The target is ribosome-binding factor A from Buchnera aphidicola.

Target sequence: MLKNFNRAERLGHCFQKELSYILYHNIHDPRLFHKGTITNVSVSRDFKYGKVFIILWSLQNKKKISQYLKILQNASGFISFLLGKRISLRILPKLFFFHDSSFLEGEKISLILKKK

Starting antibody Fv, numbered sequentially along each chain: VH: DVQLQESGPSLVKPSQTLSLTCSVTGDVMRIVVLSWIRKFPGNRLEYMGYVDFNDFTGYNPSLKSRISITRDTSKNQYYLDLNSVTTEDTATYYCANARGIYWGQGTLVTVSA VL: DIVLTQSPATLSVTPGNSVSLSCRASQSVDDDLHWYQQKSHESPRLLIKYASYLESGIPSRFRGRGRGTRFRLSINSVETEDFGMYFCQQSEKVPWTFGGGTKLEIK

Computed backbone of the complex, before any changes:
């Protein structure tokens, strides 16, 4: 239990770096280019799933955020394939992309919510 | 809350490298993307570039061969290096978060012989 | 690069009157247009984000409108604290760019 938890946490850090590389260098869709930053990757304890949290600092309209995430999710198979090539994974994780609103929606609003 | 403050020399000679530091205090985890912006005499603003949480950068193409933006997470500091400066680089330099909510006070850098 | 053209360059107004400032983009920026105020010896202050959304803590006398290539910032009943420079900024396409500014000064 504890070994898998620590291993999943370390793999999440590795995924964050490698997925960031893939988004900046291998994904050339202009709708995705220079739009956001991966802030966290949470890997399931069985290593089959990855939750990818992205701050979208150049997109703050909910419609554009939703469109960005939809495009990214549609490419998730390709992204997972590239990830597997870069870190030699035996099993390709399923990736799910989420907006990290704790940073964007208002650095002040997030602070208020934390205090409640 | 978050506070940003620029520091560095106020006078730089032509052909030298302009080096500035942005120090972040308070809730430092709120800075995911740190940008550098400069204001020229005559009130023209220019977005210079950024560095993000994963050390990826985006630079204004007009500066791409001369600019470097880096960070040191252990010191909560961000750095701007601008090589081969000329008098046209005289400006007030600001660091800010990407959304423009938090700004440093600005530091005037004069490039003069 | 997307060029933002602000007009007028200078606007003189008596406090209590209303004004409107213009920003025109060389190509569509959709609603990714923001307005900043900068008073003498101060850092820029975000007023309006995404063409029309008031930033927290900004007085309701400020109002933004527009989409595409034409944007306006209105100040209803200008107060003495409102004098200074106003800049529009687009975040649709890298590199992000600023307009040349409008100086709002006392008449």
């Amino acid at each position: 239990m504890l070994k898998n938890f620590n291993r999943a946490e370390r793999l999440g850090h590795c995924f964050q770096k490698e997925l960031s590389y893939i988004l900046y260098h291998n994904i050339h869709d202009p709708r995705l280019f220079h739009k956001g930053t991966i802030t966290n990757v949470s890997v399931s304890r069985d290593f089959k799933y990855g939750k990818v949290f992205i701050i979208l600092w150049s997109l703050q309209n909910k419609k554009k955020i939703s469109q960005y995430l939809k495009i990214l999710q549609n490419a998730s198979g390709f992204i997972s394939f590239l990830l597997g090539k870069r870190i030699s994974l035996r099993i390709l994780p399923k990736l799910f992309f989420f907006h990290d609103s704790s940073f964007l929606e208002g650095e002040k609003i997030s602070l208020i919510l934390k205090k409640k | 809350d978050v506070q940003l403050q620029e520091s560095g020399p106020s006078l730089v000679k032509p052909s030298q490298t302009l080096s500035l530091t942005c120090s972040v205090t308070g809730d430092v985890m709120r800075i995911v993307v740190l940008s550098w912006i400069r204001k020229f005499p005559g009130n023209r603003l220019e977005y210079m570039g950024y560095v993000d949480f994963n050390d990826f950068t985006g630079y204004n193409p007009s500066l791409k061969s001369r600019i470097s933006i880096t960070r040191d997470t252990s010191k909560n500091q961000y750095y701007l290096d601008l090589n081969s400066v000329t008098t046209e680089d005289t400006a007030t330099y600001y660091c800010a978060n990407a959304r423009g909510i938090y700004w440093g006070q600005g530091t005037l850098v004069t490039v003069s012989a | 690069d997307i060029v933002l053209t602000q007009s007028p360059a200078t606007l003189s107004v008596t406090p209590g009157n209303s004004v409107s400032l213009s920003c025109r983009a060389s190509q569509s920026v959709d609603d990714d247009l923001h307005w900043y105020q900068q008073k003498s010896h101060e850092s820029p202050r975000l007023l309006i984000k995404y063409a029309s959304y008031l930033e927290s803590g900004i007085p309701s006398r400020f109002r933004g409108r527009g989409r595409g290539t034409r944007f306006r910032l209105s100040i209803n009943s200008v107060e003495t604290e409102d004098f200074g420079m106003y800049f529009c900024q687009q975040s649709e396409k890298v590199p992000w760019t600023f307009g040349g500014g409008t100086k709002l000064e006392i008449k």

All structures and binding effects described here are computed predictions, and none has been measured.

Trial 1 makes heavy I101→G in CDR-H3, where the isoleucine only grazes target E107. Predicted affinity is essentially unchanged, and the starting design remains the current lead. The glycine has no lasting contact with the target. Elsewhere, light D30 stops packing against target K64, and light E92 loses its backbone hydrogen bond to target K35. The isoleucine side chain appears to contribute little.

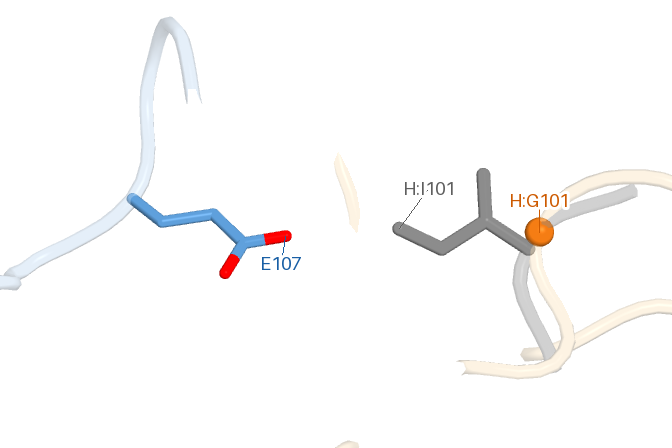
Heavy I101→G near target E107, with the old side chain in gray, the new residue in orange and the target in blue. In every panel, a dashed line is a polar contact in that particular model; some don't hold up in repeat predictions, and the text doesn't count them.

Trial 2 is heavy N54→M in CDR-H2. The asparagine lies against target S20 and hydrogen-bonds to target Q16, S20 and the backbone of I38. The edit is computed to be unfavorable and is dropped. The variant cannot be placed reliably on the target, so its contacts are unknown. Methionine probably cannot replace the hydrogen bonds of the amide.

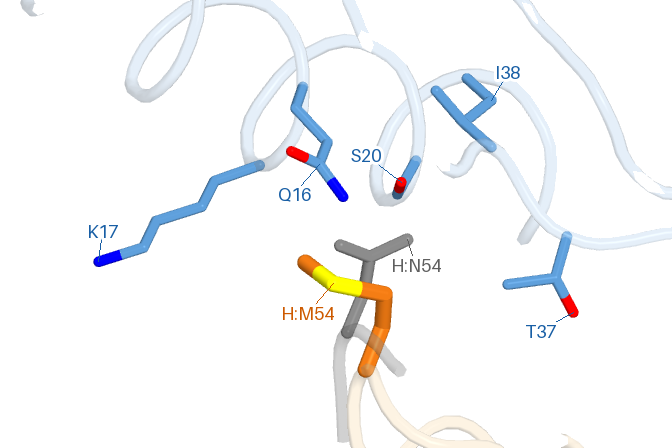
Heavy N54→M with target Q16, K17, S20, T37 and I38.

Trial 3, heavy N54→D, replaces the same link to target Q16, S20 and I38. Predicted affinity decreases sharply, and the asparagine stays. The modelled binding geometry is again uncertain. Aspartate has nearly the same shape, but its side chain is charged and cannot donate a hydrogen bond, so this site likely needs a neutral group that both donates and accepts.

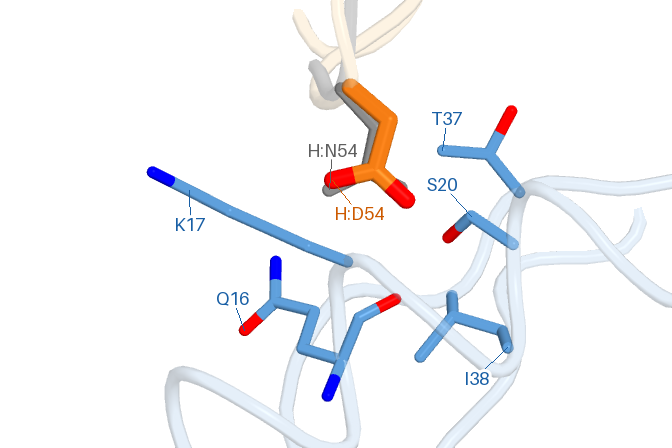
Heavy N54→D, overlaid on the current lead's pose, with target Q16, K17, S20, T37 and I38.

Trial 4 makes light D30→K in CDR-L1, where the aspartate rests against target K64 and forms a salt bridge with it. Predicted affinity decreases, and the edit is set aside. No dependable pose emerges, but charge offers a plausible explanation: the edit removes an attraction and puts a positive side chain beside the target's lysine.

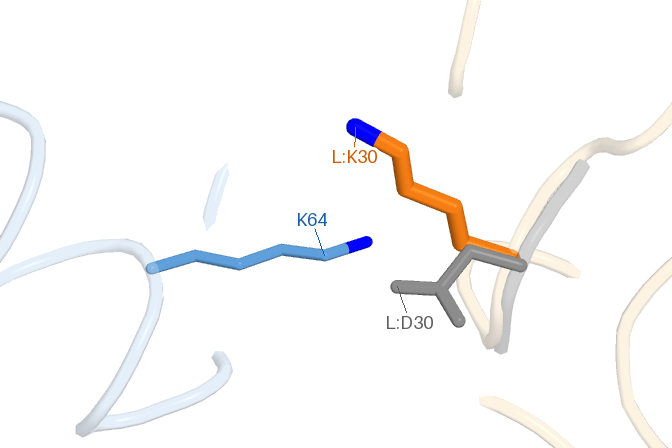
Light D30→K, overlaid on the current lead's pose, with target K64.

In trial 5, heavy M29→F changes a CDR-H1 residue that just brushes target F103. The edit is computed to be neutral, and the current lead stands. The phenylalanine is also in only faint contact with F103, which suggests that the rings do not meet closely enough to gain useful packing.

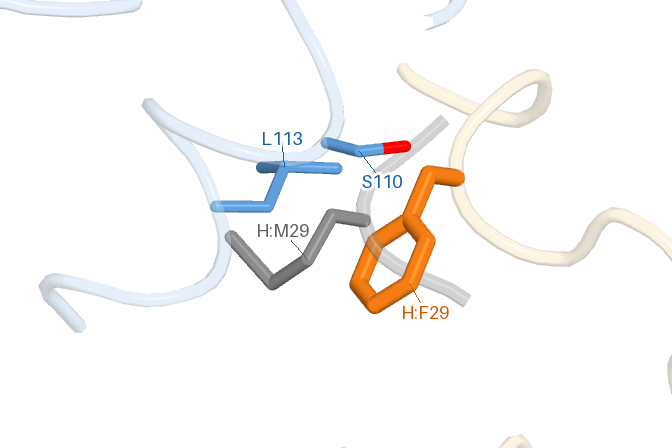
Heavy M29→F with target S110 and L113.

Trial 6 is heavy Y50→M in CDR-H2. The tyrosine hydrogen-bonds to target H34 and sits against both H34 and W57. This edit is computed to be unfavorable and is not kept. The resulting pose is too uncertain to interpret. Methionine has neither the ring nor the hydroxyl, and either loss could account for the result.

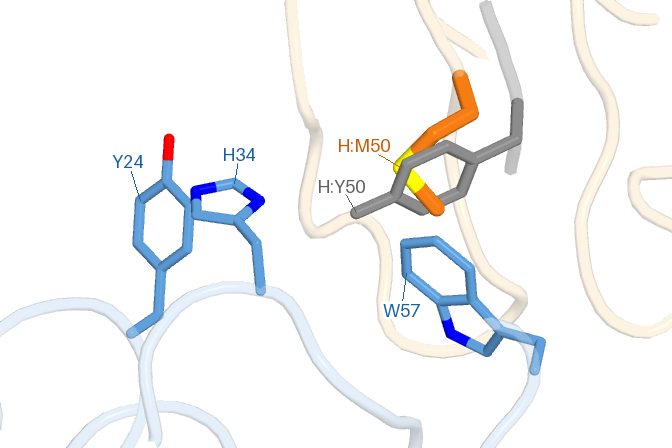
Heavy Y50→M with target Y24, H34 and W57.

Trial 7 makes light V94→M in CDR-L3, where the valine leans on target H34. Predicted affinity increases, and the variant becomes the current lead. The methionine contacts the same histidine and gains no new partner. Its longer, flexible side chain may fit the ring better, although the contacts alone do not explain the gain.

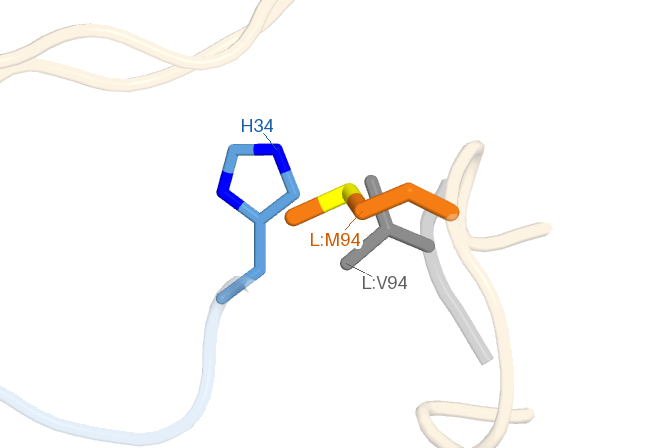
Light V94→M beside target H34.

Trial 8 is heavy G58→F in CDR-H2, at a glycine that scarcely reaches target H34. The edit is computed to be favorable and joins light M94 in the current lead. The new phenylalanine packs against H34. It probably fills space that glycine leaves open, covering more of a histidine already met by heavy Y50 and light M94.

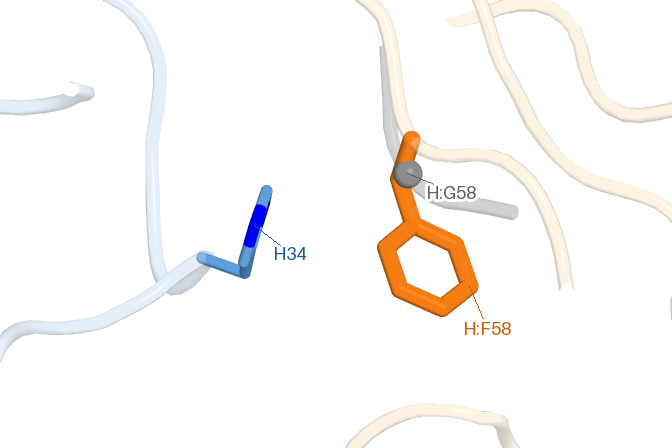
Heavy G58→F beside target H34.

Trial 9 makes heavy M29→K, where the methionine now has marginal contact with target F103 and I109. Predicted affinity holds steady, so the current lead is unchanged. The lysine lies against F103, while heavy R99 gains a salt bridge with target E107 and loses its packing against target L104. These shifts may offset one another, or each may matter little.

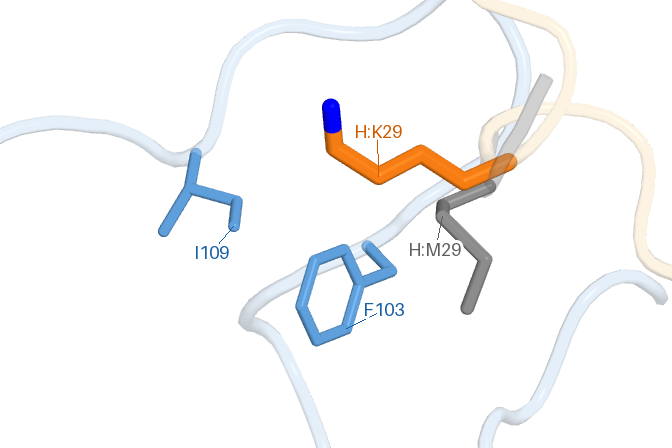
Heavy M29→K with target F103 and I109.

In trial 10, heavy F53→I replaces a CDR-H2 ring that rests on the target's strand residues T37 and T39. Predicted affinity increases, and the edit is carried forward. Isoleucine keeps both threonine contacts. Nearby, heavy F56 trades target S20 and Y21 for H34, and heavy V32 loses contact with target F103. A compact, branched side chain may suit the strand better, though the shift in its neighbors could also contribute.

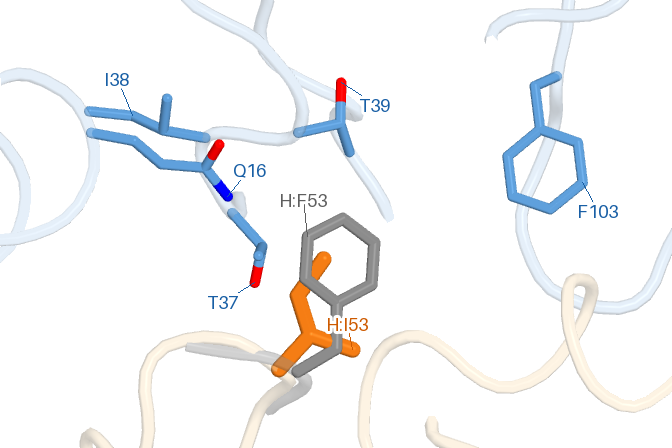
Heavy F53→I with target Q16, T37, I38, T39 and F103.

Trial 11 is heavy F56→Y in CDR-H2, where the phenylalanine contacts target Y24 and H34. The computed effect is neutral, and the edit is not retained. Tyrosine meets the same residues, and elsewhere heavy I101 picks up a contact with target K108. The ring seems to do the work here, with no evident use for the hydroxyl.

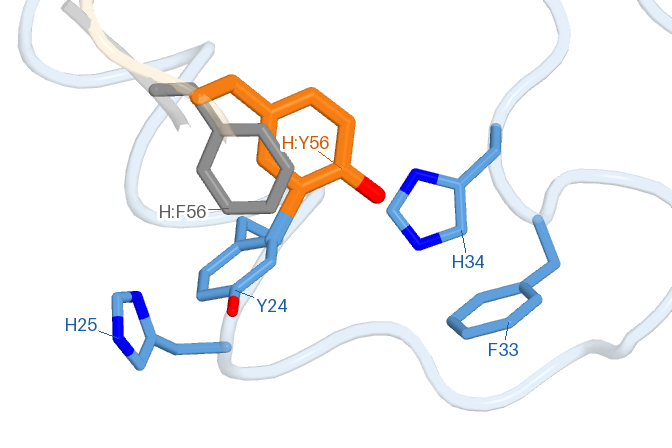
Heavy F56→Y with target Y24, H25, F33 and H34.

Trial 12 makes heavy Y50→F, at the tyrosine that hydrogen-bonds to target H34 and packs against H34 and W57. Predicted affinity decreases, so the tyrosine stays. Phenylalanine still reaches W57 but loses both the hydrogen bond and the packing with H34. Together with the methionine result, this suggests that hydrophobic bulk is not enough and that the hydroxyl helps hold the histidine.

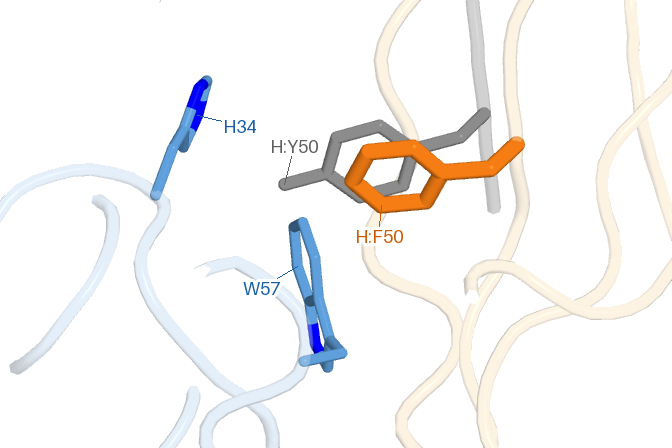
Heavy Y50→F with target H34 and W57.

Trial 13 is heavy I101→Q, with the isoleucine now lying against target G106. There is no appreciable change in predicted affinity, and the current lead stands. The glutamine finds no stable partner on the target. Since glycine behaves similarly, this position probably supplies little of the modelled binding.

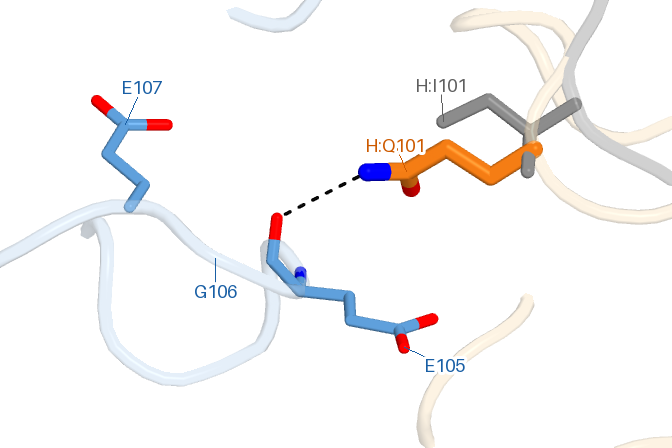
Heavy I101→Q with target E105, G106 and E107.

In trial 14, heavy I31→N changes a CDR-H1 residue in glancing contact with target E105. The edit is computed to be neutral and is left out. Asparagine only skims E105 as well. Heavy D27 and R30 gain contacts with target K108 and I112, respectively, while heavy V32 loses target T37 and heavy R99 loses its hydrogen bond to the backbone of target L59. The position appears peripheral, and the surrounding shifts may balance out.

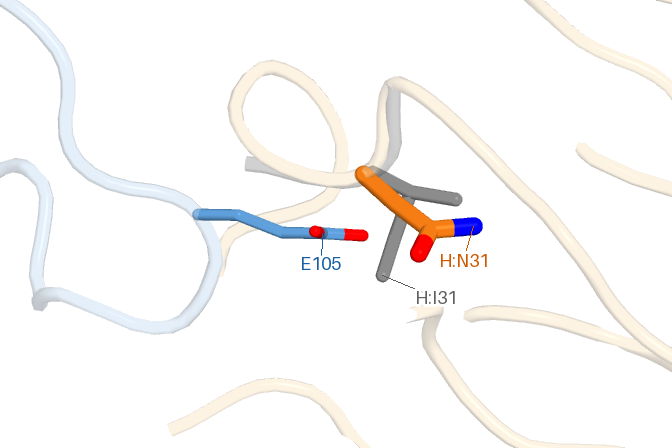
Heavy I31→N near target E105.

Trial 15 makes heavy A98→G in CDR-H3, where the alanine's methyl group sits against target W57. The edit is computed to be unfavorable, and the alanine is retained. Glycine hardly reaches W57, and heavy R99 loses its hydrogen bonds to the backbone of target W57 and L59. Heavy F56 also moves from target H34 back to S20 and Y21. The methyl likely provides direct packing, and a more flexible glycine may also unsettle the loop that positions heavy R99.

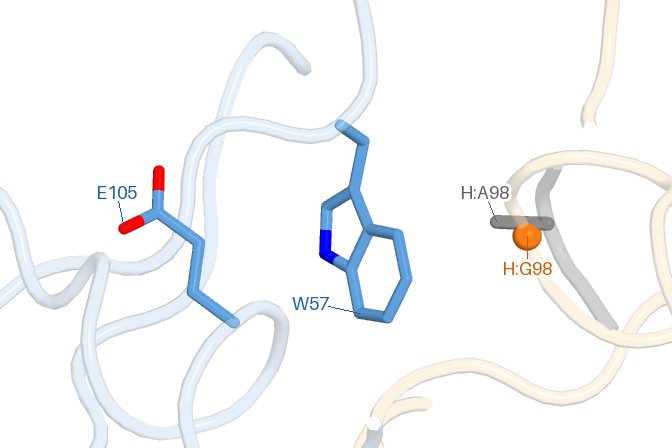
Heavy A98→G with target W57 and E105.

Trial 16 combines heavy M29→K + light Y50→F. The methionine has only slight contact with target F103, while the CDR-L2 tyrosine lies against target L59 and Q60. Predicted affinity increases, and both edits enter the current lead. Heavy K29 remains at the fringe of F103. Light F50 keeps L59 and Q60 and adds target S58, and light Y53 gains a contact with Q60. The neutral result for heavy M29→K in trial 9 hints that the light edit matters more, perhaps by letting the ring settle closer to the target loop. That trial uses an earlier lead, however, and the light edit is not tested alone, so the credit remains uncertain.

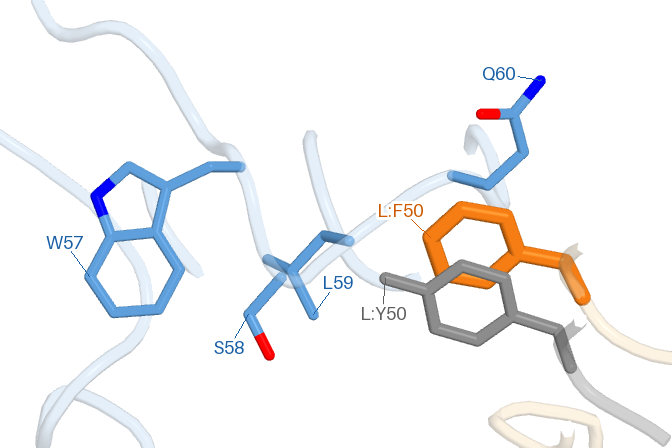
Light Y50→F with target W57, S58, L59 and Q60.

Trial 17 is light D32→W in CDR-L1, where the aspartate forms a salt bridge with target K64. The edit is computed to be strongly unfavorable and is discarded. Tryptophan packs against target K35, S58 and L59, but the salt bridge is gone. Heavy R99 also loses its hydrogen bonds to the backbone of target W57 and L59, and light Y53 loses target Q60. The bulky ring probably disturbs the fit along this loop, and its new packing does not appear to repay the lost polar interactions.

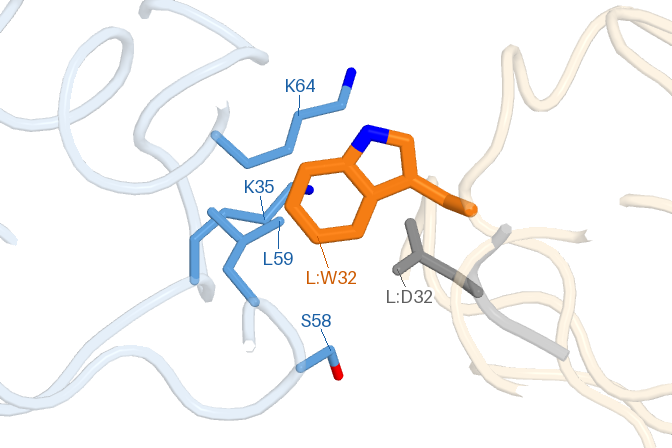
Light D32→W with target K35, S58, L59 and K64.

The best design overall carries heavy M29→K + heavy F53→I + heavy G58→F + light Y50→F + light V94→M. Its predicted affinity is far higher than that of the starting design, and its interface is modelled with confidence.

Final sequence: VH: DVQLQESGPSLVKPSQTLSLTCSVTGDVKRIVVLSWIRKFPGNRLEYMGYVDINDFTFYNPSLKSRISITRDTSKNQYYLDLNSVTTEDTATYYCANARGIYWGQGTLVTVSA VL: DIVLTQSPATLSVTPGNSVSLSCRASQSVDDDLHWYQQKSHESPRLLIKFASYLESGIPSRFRGRGRGTRFRLSINSVETEDFGMYFCQQSEKMPWTFGGGTKLEIK

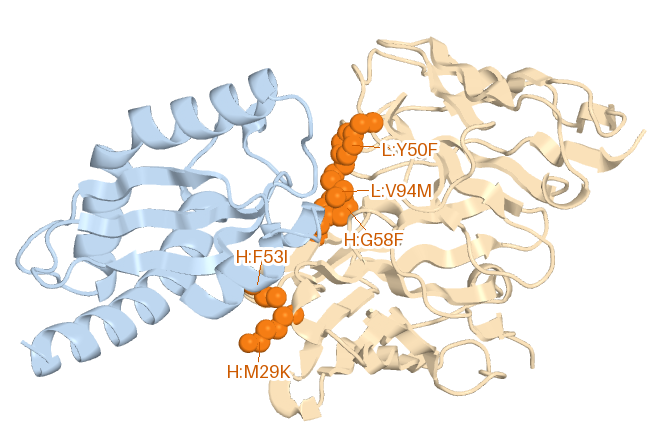
The whole final complex, with the target in pale blue, the binder in pale orange and the side chains that differ from the start as orange spheres.

The predictions favor a binder that packs closely around target H34 and W57. For H34, that means a hydrogen-bonding tyrosine at heavy 50, an aromatic ring at heavy 58 and methionine over valine at light 94. W57 is met by heavy V33, Y50, A98 and R99 and by light W96, and even the small methyl of heavy A98 appears to count. Along the adjoining stretch, heavy R99 hydrogen-bonds to the backbone of target L56, W57 and L59 and to Q60, while the ring of light F50 covers target S58 to Q60.

Near target Q16, S20 and the T37 to T39 strand, the predictions favor a neutral amide at heavy 54 and isoleucine over phenylalanine at heavy 53. Heavy D52, which is not varied, adds hydrogen bonds to target Y24 and T37, and either phenylalanine or tyrosine at heavy 56 serves against Y24. Target K64 calls for negative charge, supplied by light D30, D31 and D32. Heavy 29, 31 and 101 tolerate the single edits tried, with little predicted effect.

The changes to avoid, on these predictions, are replacing the amide of heavy N54, removing the hydroxyl of heavy Y50 or the methyl of heavy A98, and putting positive charge at light 30 or a bulky ring at light 32. Added packing seems to help where it fills open space and leaves the key hydrogen bonds and salt bridges intact.